# Reading a Mixed Surface: A Small Helical Binder on an IS110 Transposase

A binder for this site has to solve two chemical problems at once. Part of the surface is nonpolar strand, which calls for side chains that fill space and exclude water. Around it sit charged residues of both signs, and each needs either an opposite charge or a neighbor that does not repel it. A side chain that suits one patch can be wrong a few residues away.

The target is an IS110 family transposase from Gammaproteobacteria, and the sequence shown may be one domain of it. Every structure, ranking and binding effect described here is a computational prediction, not a laboratory measurement.

Target sequence: MMNLNVIAIDLAKNNYQVCKIGQDRQVVYNKEVSRQKLLQLLASEKQSLVAMESCGGTHYWARKAKEAGHRPYS

Starting binder, the first reference: MSKKKKILLKLKKVMRKLAGKPKTKKDKKKAKKLLKKARKFFSPDDPVFIFLKNLYIDLVNNKFKISPKMQKLAIDARIFELIEELQ

Computed backbone of the complex, before any changes:
Amino acid sequence: MMNLNVIAIDLAKNNYQVCKIGQDRQVVYNKEVSRQKLLQLLASEKQSLVAMESCGGTHYWARKAKEAGHRPYS
Amino acid sequence: MSKKKKILLKLKKVMRKLAGKPKTKKDKKKAKKLLKKARKFFSPDDPVFIFLKNLYIDLVNNKFKISPKMQKLAIDARIFELIEELQ
Repeated sequence: MMNLNVIAIDLAKNNYQVCKIGQDRQVVYNKEVSRQKLLQLLASEKQSLVAMESCGGTHYWARKAKEAGHRPYS
Repeated sequence: MSKKKKILLKLKKVMRKLAGKPKTKKDKKKAKKLLKKARKFFSPDDPVFIFLKNLYIDLVNNKFKISPKMQKLAIDARIFELIEELQ
């Protein structure tokens, strides 16, 4: 079983809602962040499963997550 | 598609129904029944089964203090990871 955290992103809001969930299902944080803060967050987090669902923007953020070393899922 | 992948996909669907409120008796029972069926493919000691059982318990007990959408995203990502590990 893989040991990746989940970073779930709700792209459908004015800001991005970002939730980090540990391997043991604990919610580590759940917060709204700006676009710049989301880029910083992705750059600072170790390799994670980055999950998103939205209308538009999904391809951009999947690419940014992959560039930062994550495994995007959408 | 393997029987393990099929049961994981079915579990994803029933666990997603438990990711919001209210949680009906029917939905809890369906998810629990499918979790028991999963023991045909994952032993009780298998980390995959232990994860799925604990996910069910946490969902039923409203352990996750995040939106239903976020819960569903997390369930989907984790099931995808489990299916990828079968290969």

On the target, V6, A8, D10, C19, L49, R71 and Y73 lie in strands, while R25 and V27 lie in loops. The binder's helix 4 supplies most of the starting contacts, and helix 3 and the loop after it sit near target R25. Below, the target's residues are always introduced as such; all others are the binder's.

## 1. K12M and N54R

What happens when K12 in helix 1 becomes M and N54 in helix 3 becomes R?

This variant ranks far worse, so the reference stays. K12 only grazes target Y73, and M12 finds no steady contact. N54 rests against target R25; R54 does too, but brings a second positive charge there. That repulsion plausibly contributes, though the two substitutions are not separated.

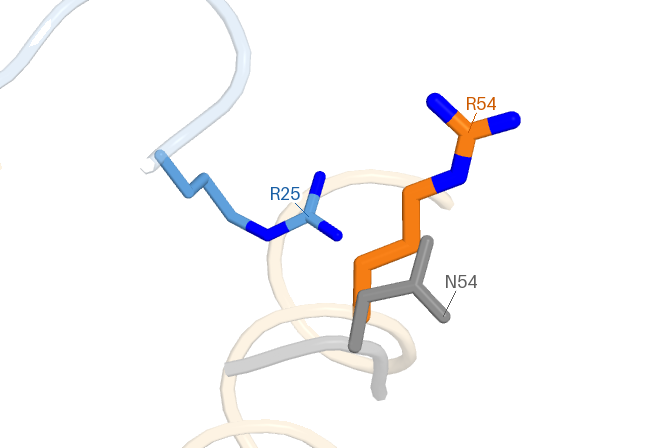
Close-up of N54R with target R25 drawn; the old side chain is gray, the new one orange and the target's residue blue. Here and below, any dashes link polar atoms that lie close in one sampled model; the text counts only contacts that most of the models share.

## 2. F51I, F64Y, M70Q and E81D

How does the reference respond to F51I in helix 3, F64Y in the following loop, and M70Q and E81D in helix 4?

The calculation disfavors the combination, and the reference is kept. F51 gives up target R25, while Y64 shifts from R25 to target I21 and V27. D81 gains a salt bridge with target R71. Q70 gains a hydrogen bond to target N30 but keeps only A8 and C19 of M70's broad packing. A polar side chain probably suits that pocket less well, but the blame is shared.

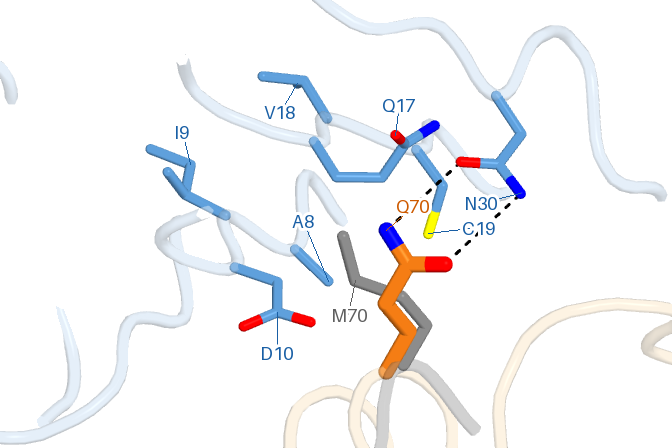
Close-up of M70Q with target A8, I9, D10, Q17, V18, C19 and N30 drawn.

## 3. F64D and K65Y

Can the loop take an acid at 64 and an aromatic residue at 65?

The pair is predicted to be severely damaging, and the reference does not change. F64 packs against target R25, whereas D64 makes no steady contact despite its opposite charge; it may simply be too short. K65 grazes target N30, and Y65 loses even that.

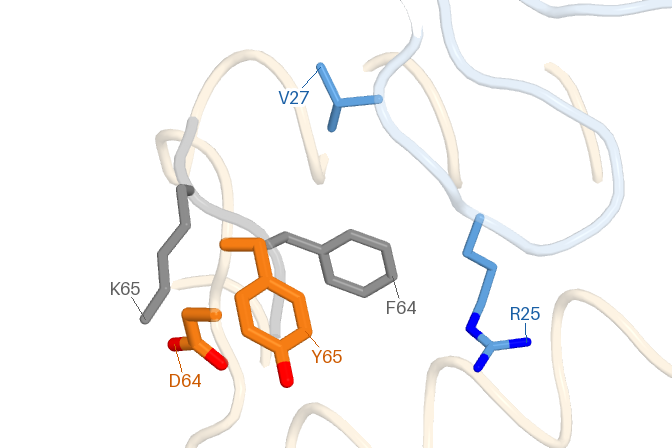
Close-up of F64D and K65Y with target R25 and V27 drawn.

## 4. I66V and E84R

What if I66 in the loop is trimmed to V, and E84 in helix 4 reverses its charge to R?

This variant ranks better and becomes the new reference. V66 keeps target C19 and V27 but lets go of N30. R84 sits near target R71, a like charge that looks unhelpful on its own. Meanwhile the unchanged E81 gains a salt bridge with R71, which may help offset it. Neither substitution can claim the gain alone.

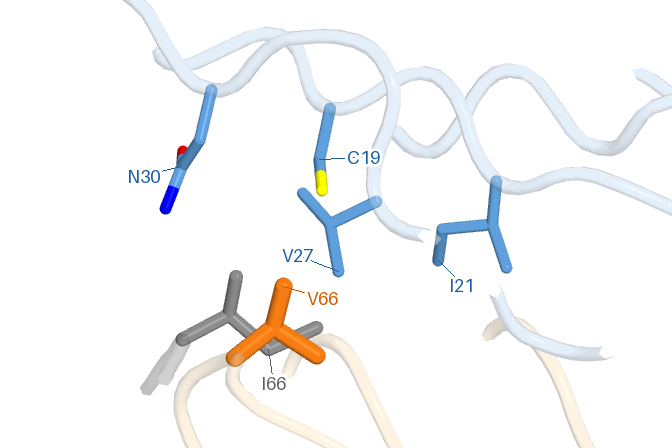
Close-up of I66V with target C19, I21, V27 and N30 drawn.

## 5. E81R

With nothing else altered, what does reversing the charge at E81 in helix 4 do?

The substitution is predicted to destabilize the complex strongly, so the reference remains. E81 forms a salt bridge with target R71, hydrogen-bonds to Y73 and packs on M1 and L49. R81 still packs on L49 and R71, and adds M2 and L4, but now faces R71 with a like charge. Repulsion in place of attraction is the likely reason.

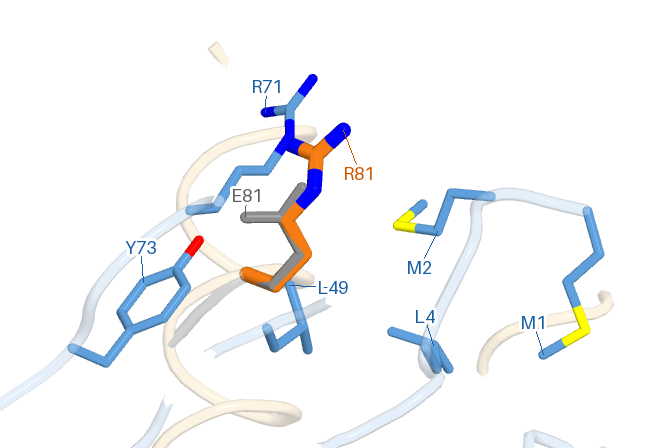
Close-up of E81R with target M1, M2, L4, L49, R71 and Y73 drawn.

## 6. K5E, R78L, F80N and R84E

How much do K5E in helix 1 and R78L, F80N and R84E in helix 4 matter together?

They are predicted to be tolerated, with about the same ranking, and the reference is not replaced. R78's side chain hydrogen-bonds to the backbone of target M2, L4 and G22; L78 loses those bonds but packs on L4 and V6. N80 still touches target Y73, E84 leaves R71 alone, and position 5 has no steady contact either way. Nonpolar packing at 78 may offset the lost hydrogen bonds.

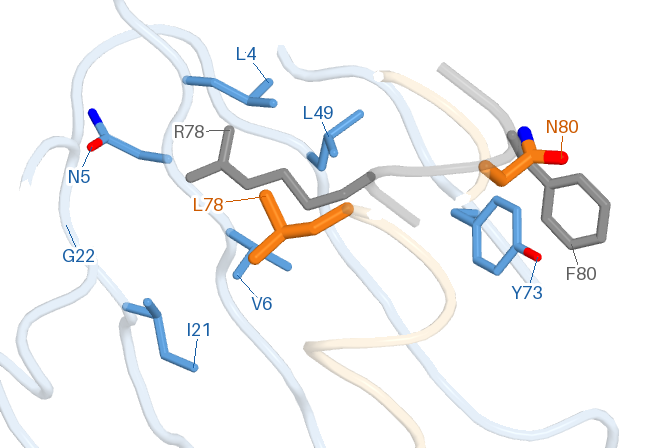
Close-up of R78L and F80N with target L4, N5, V6, I21, G22, L49 and Y73 drawn.

## 7. P47D and L73A

What follows from P47D in helix 3 and L73A in helix 4?

The variant ranks far worse, leaving the reference in place. D47 grazes target M2 just as P47 does. L73 packs on target A8, M52 and E53, while the much smaller A73 only brushes A51 and E53. Lost nonpolar bulk at 73 is a reasonable suspect, though not an isolated one.

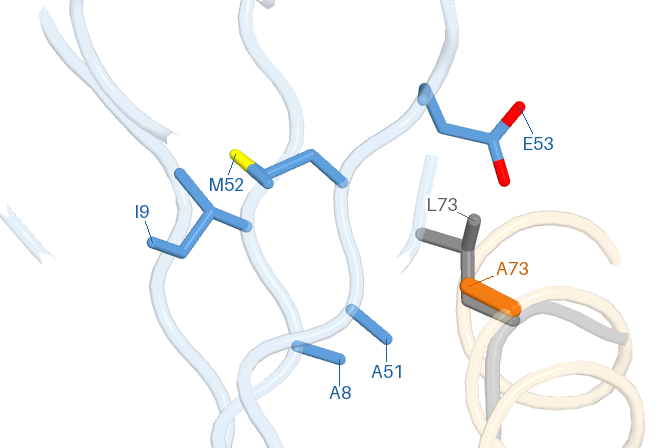
Close-up of L73A with target A8, I9, A51, M52 and E53 drawn.

## 8. N54W, F64T, E81V and L82N

Do N54W in helix 3, F64T in the loop, and E81V and L82N in helix 4 work as a set?

The calculation strongly disfavors them, and the reference holds. W54 packs on target R25, but T64 loses both I21 and R25. N82 merely grazes target M2, where L82 packs. V81 keeps M1 and L49 yet has no charge to pair with target R71, probably one part of the cost.

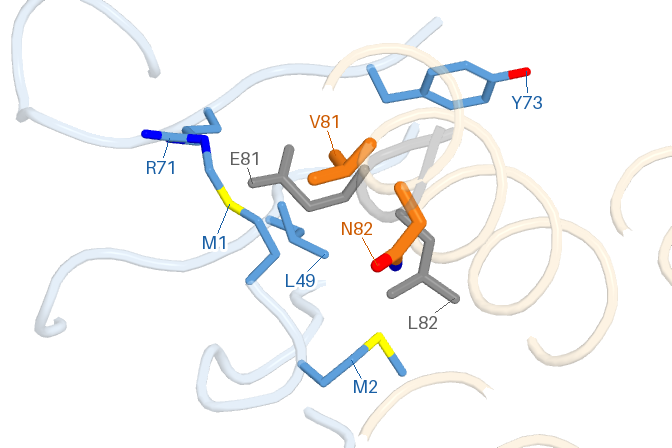
Close-up of E81V and L82N with target M1, M2, L49, R71 and Y73 drawn.

## 9. A77T and E81L

Can helix 4 accept T at 77 together with L at 81?

This variant is predicted to be highly damaging, so the reference carries on. A77 touches target L49 and Y73 in the reference, and E81 pairs with R71. The model does not settle on a placement for the variant, so its new contacts cannot be read. L81 cannot replace E81's charge, which may contribute.

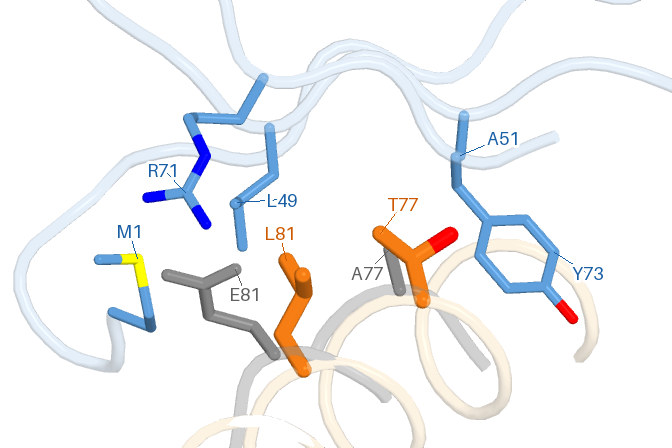
Close-up of E81L and A77T with target M1, L49, A51, R71 and Y73 drawn.

## 10. D58A

What is the charge of D58 in helix 3 worth by itself?

Removing it ranks worse, and the reference is retained. D58 forms a salt bridge with target R25. A58 still touches R25 but cannot pair with its charge, the probable source of the predicted loss.

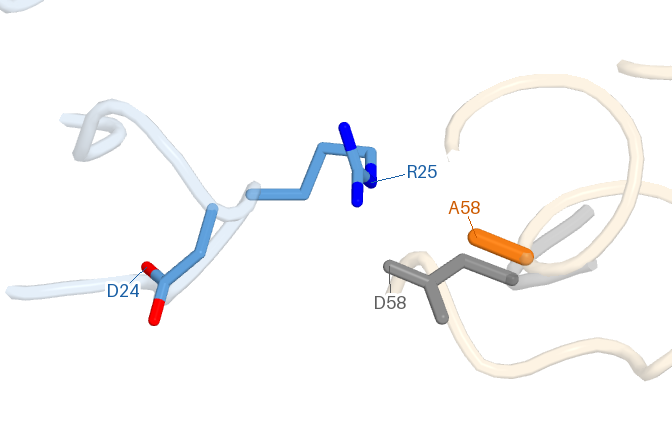
Close-up of D58A with target D24 and R25 drawn.

## 11. F64M, K65R, L73I and R78Q

How does the interface take F64M and K65R in the loop, with L73I and R78Q in helix 4?

The four are tolerated, ranking about level with the reference, which stays. M64 keeps target R25 but drops I21, and R65 grazes V27 as K65 does. I73 holds target A8, M52 and E53 and adds A51. Q78 retains a hydrogen bond to the backbone of L4. Similar size and polarity may explain the small effect.

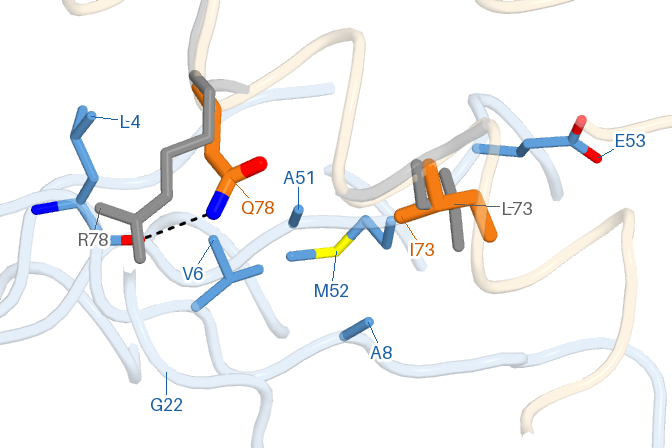
Close-up of R78Q and L73I with target L4, V6, A8, G22, A51, M52 and E53 drawn.

## 12. D58I, V66F, K69N and R84D

What do D58I in helix 3, V66F in the loop, and K69N and R84D in helix 4 do together?

They are predicted to destabilize the complex strongly, and the reference is unchanged. In the reference, D58 pairs with target R25, K69 with D10 and E53, and V66 packs on C19 and V27. No reliable arrangement emerges for the variant, so its contacts stay unknown. Neutral residues at 58 and 69 remove charges that have partners, a plausible part of the loss.

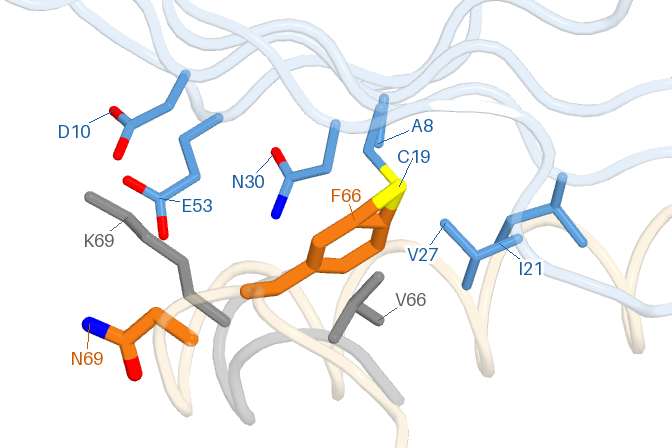
Close-up of V66F and K69N with target A8, D10, C19, I21, V27, N30 and E53 drawn.

## 13. F80M

What changes when F80 in helix 4 becomes M, alone?

The substitution is predicted to be advantageous and gives the new reference. Both F80 and M80 pack on target Y73, and no other contact changes. The contacts therefore do not explain the gain.

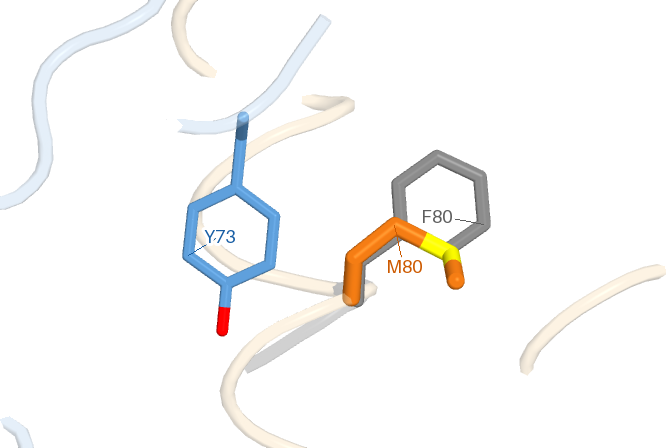
Close-up of F80M with target Y73 drawn.

## 14. F51D, L55W, K69H and A74F

Can F51D and L55W in helix 3 combine with K69H and A74F in helix 4?

The combination ranks far worse, so the reference survives. D51 gains a salt bridge with target R25, W55 adds I21, and F74 packs on V6, A8, C19 and I21, where A74 only grazes. H69 still touches D10 and E53 but loses both salt bridges. New contacts evidently do not guarantee a better prediction; the bulk of F74 may crowd the interface.

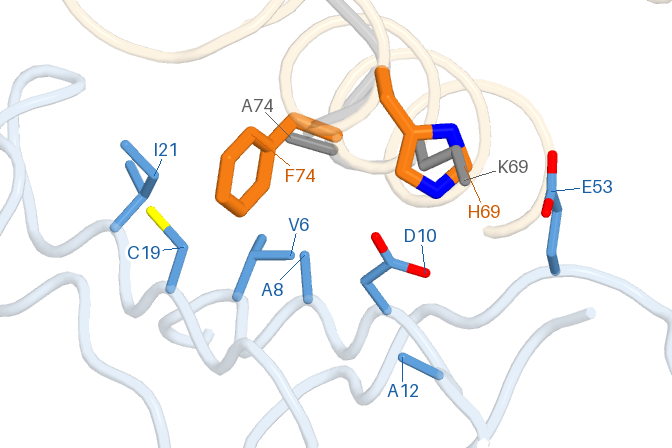
Close-up of K69H and A74F with target V6, A8, D10, A12, C19, I21 and E53 drawn.

## 15. K69R, A77V, M80I and R84N

How do four substitutions within helix 4, K69R, A77V, M80I and R84N, affect the design?

The calculation strongly disfavors them, and the reference stands. Yet R69 keeps its salt bridges with target D10 and E53, V77 adds V6 and A51 to A77's contacts, and I80 still packs on Y73. N84 even removes the like charge near R71. These contacts do not explain the result.

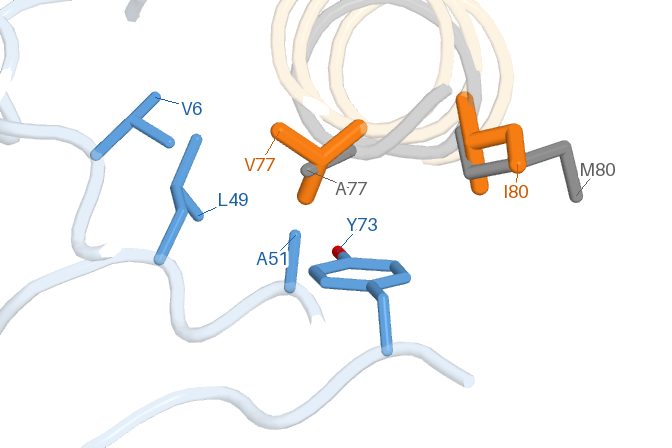
Close-up of A77V and M80I with target V6, L49, A51 and Y73 drawn.

## 16. F64I, K65P, R78W and L82M

What comes of F64I and K65P in the loop, joined by R78W and L82M in helix 4?

This variant is favored by the calculation and becomes the reference. I64 keeps target R25, P65 packs on V27, and M82 keeps M2. W78 retains a hydrogen bond to the backbone of L4 while packing on L4, V6, I21 and R25. Its large aromatic surface may suit this mixed patch, but the gain belongs to the set.

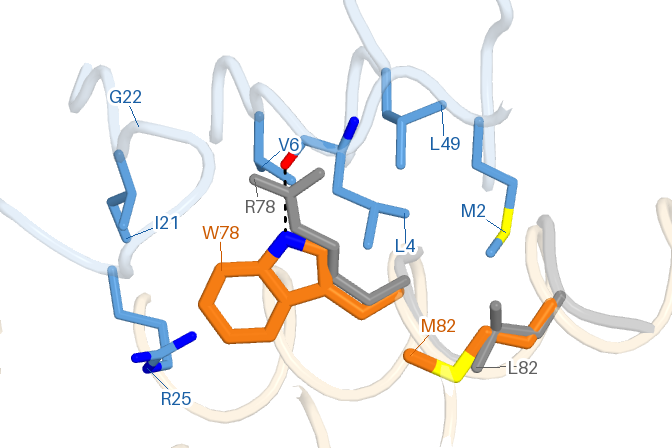
Close-up of R78W and L82M with target M2, L4, V6, I21, G22, R25 and L49 drawn.

## 17. P65L and L73F

Is there room for L at 65 in the loop and F at 73 in helix 4?

Both are tolerated together; the ranking barely moves, and the reference stays. L65 only grazes target V27 and N30. F73 keeps L73's contacts and adds I9, D10 and A51. The added aromatic packing may balance the weaker loop contact.

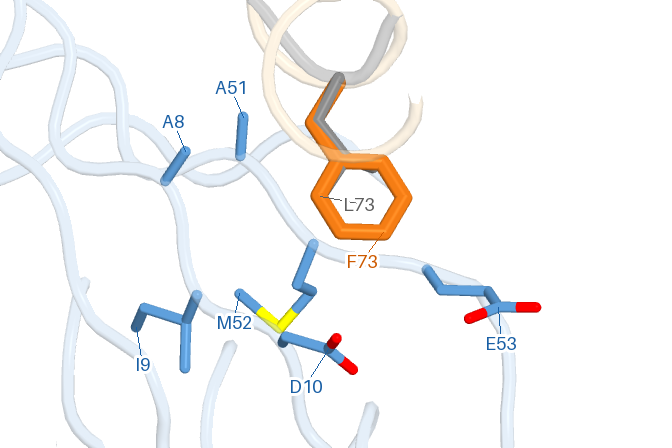
Close-up of L73F with target A8, I9, D10, A51, M52 and E53 drawn.

## 18. F51E, D58V, A77Q and R84M

What if helix 3 takes F51E and D58V while helix 4 takes A77Q and R84M?

The variant is predicted to be severely damaging, and the reference persists. F51 packs on target L4 and R25, D58 pairs with R25, and A77 touches L49 and Y73. The variant's pose is too uncertain to show what replaces them. Loss of D58's negative charge is one likely contributor.

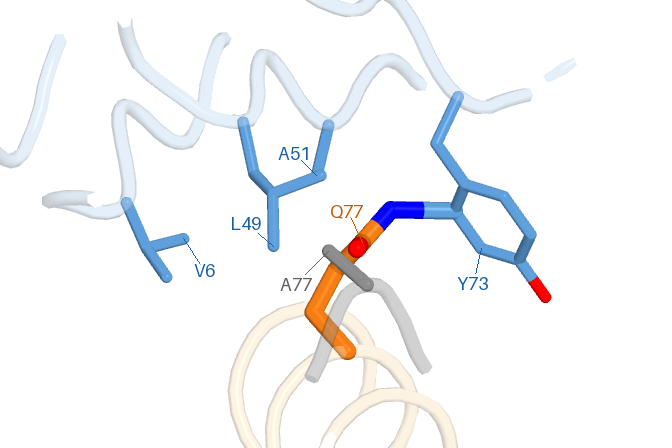
Close-up of A77Q with target V6, L49, A51 and Y73 drawn.

## 19. F41Y, V48I, P65K and V66A

How does the design respond to F41Y in helix 2, V48I in helix 3, and P65K and V66A in the loop?

It ranks about the same, so the reference is not replaced. A66 and K65 only graze residues that V66 and P65 pack on: target C19 and V27 for 66, V27 for 65. I48 now packs on M2, and position 41 has no steady contact either way. The larger nonpolar I48 may compensate for the weaker loop.

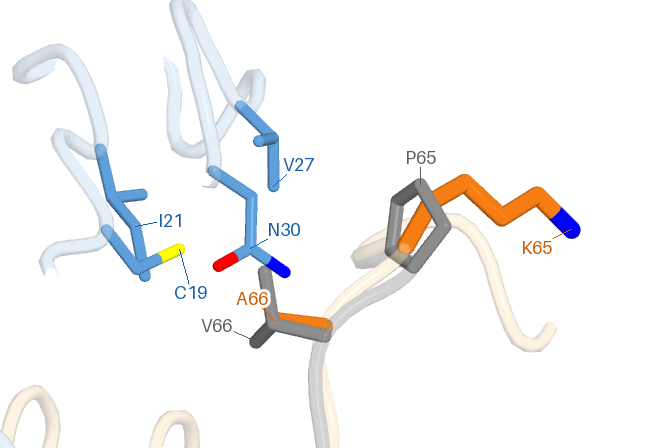
Close-up of V66A and P65K with target C19, I21, V27 and N30 drawn.

## The design that results

The overall best is the variant that brings in F64I, K65P, R78W and L82M, on top of the earlier I66V, E84R and F80M. It ranks far better than the starting binder, with a confidently predicted interface.

Final binder: MSKKKKILLKLKKVMRKLAGKPKTKKDKKKAKKLLKKARKFFSPDDPVFIFLKNLYIDLVNNKIPVSPKMQKLAIDAWIMEMIRELQ

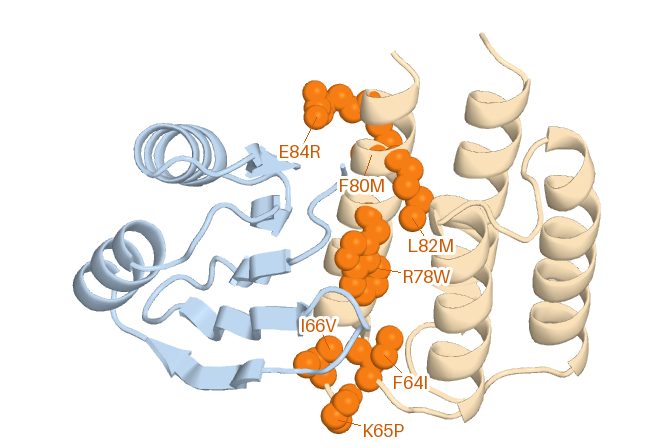
The whole final complex, with the target pale blue, the binder pale orange, and the side chains that differ from the start shown as orange spheres.

## What this target wants from a binder

The predictions favor matched charge first. E at 81 answers target R71, and reversing it alone is heavily penalized; V and L also appear only in strongly disfavored variants. D at 58 answers target R25, and losing it alone carries a plain cost. K at 69 pairs with target D10 and E53. N, H and even R there all fall in far worse variants, so keeping K is prudent, though never tested alone.

Next comes nonpolar filling. Position 73 appears to want a sizeable nonpolar side chain: I and F are tolerated in company, while A belongs to a damaging pair. M at 70 covers a broad strand patch, and Q there appears only in a disfavored set. At 64, I and M fare better than D or T, again within combinations. Position 66 accepts V or A, while F occurs only in a damaging group.

Position 78 is adaptable: L and Q are tolerated, and W belongs to a favored set. M at 80 is favored on its own, for reasons the contacts do not reveal. Position 65 tolerates several side chains.

The predictions advise against a positive charge at 81, and caution against one at 54. They also suggest leaving A at 77 and 74, since every larger replacement tried there sits in a strongly disfavored variant. Acids at 51 share that record, even where one gains a salt bridge. A new contact is worth having only if the rest of the interface still fits.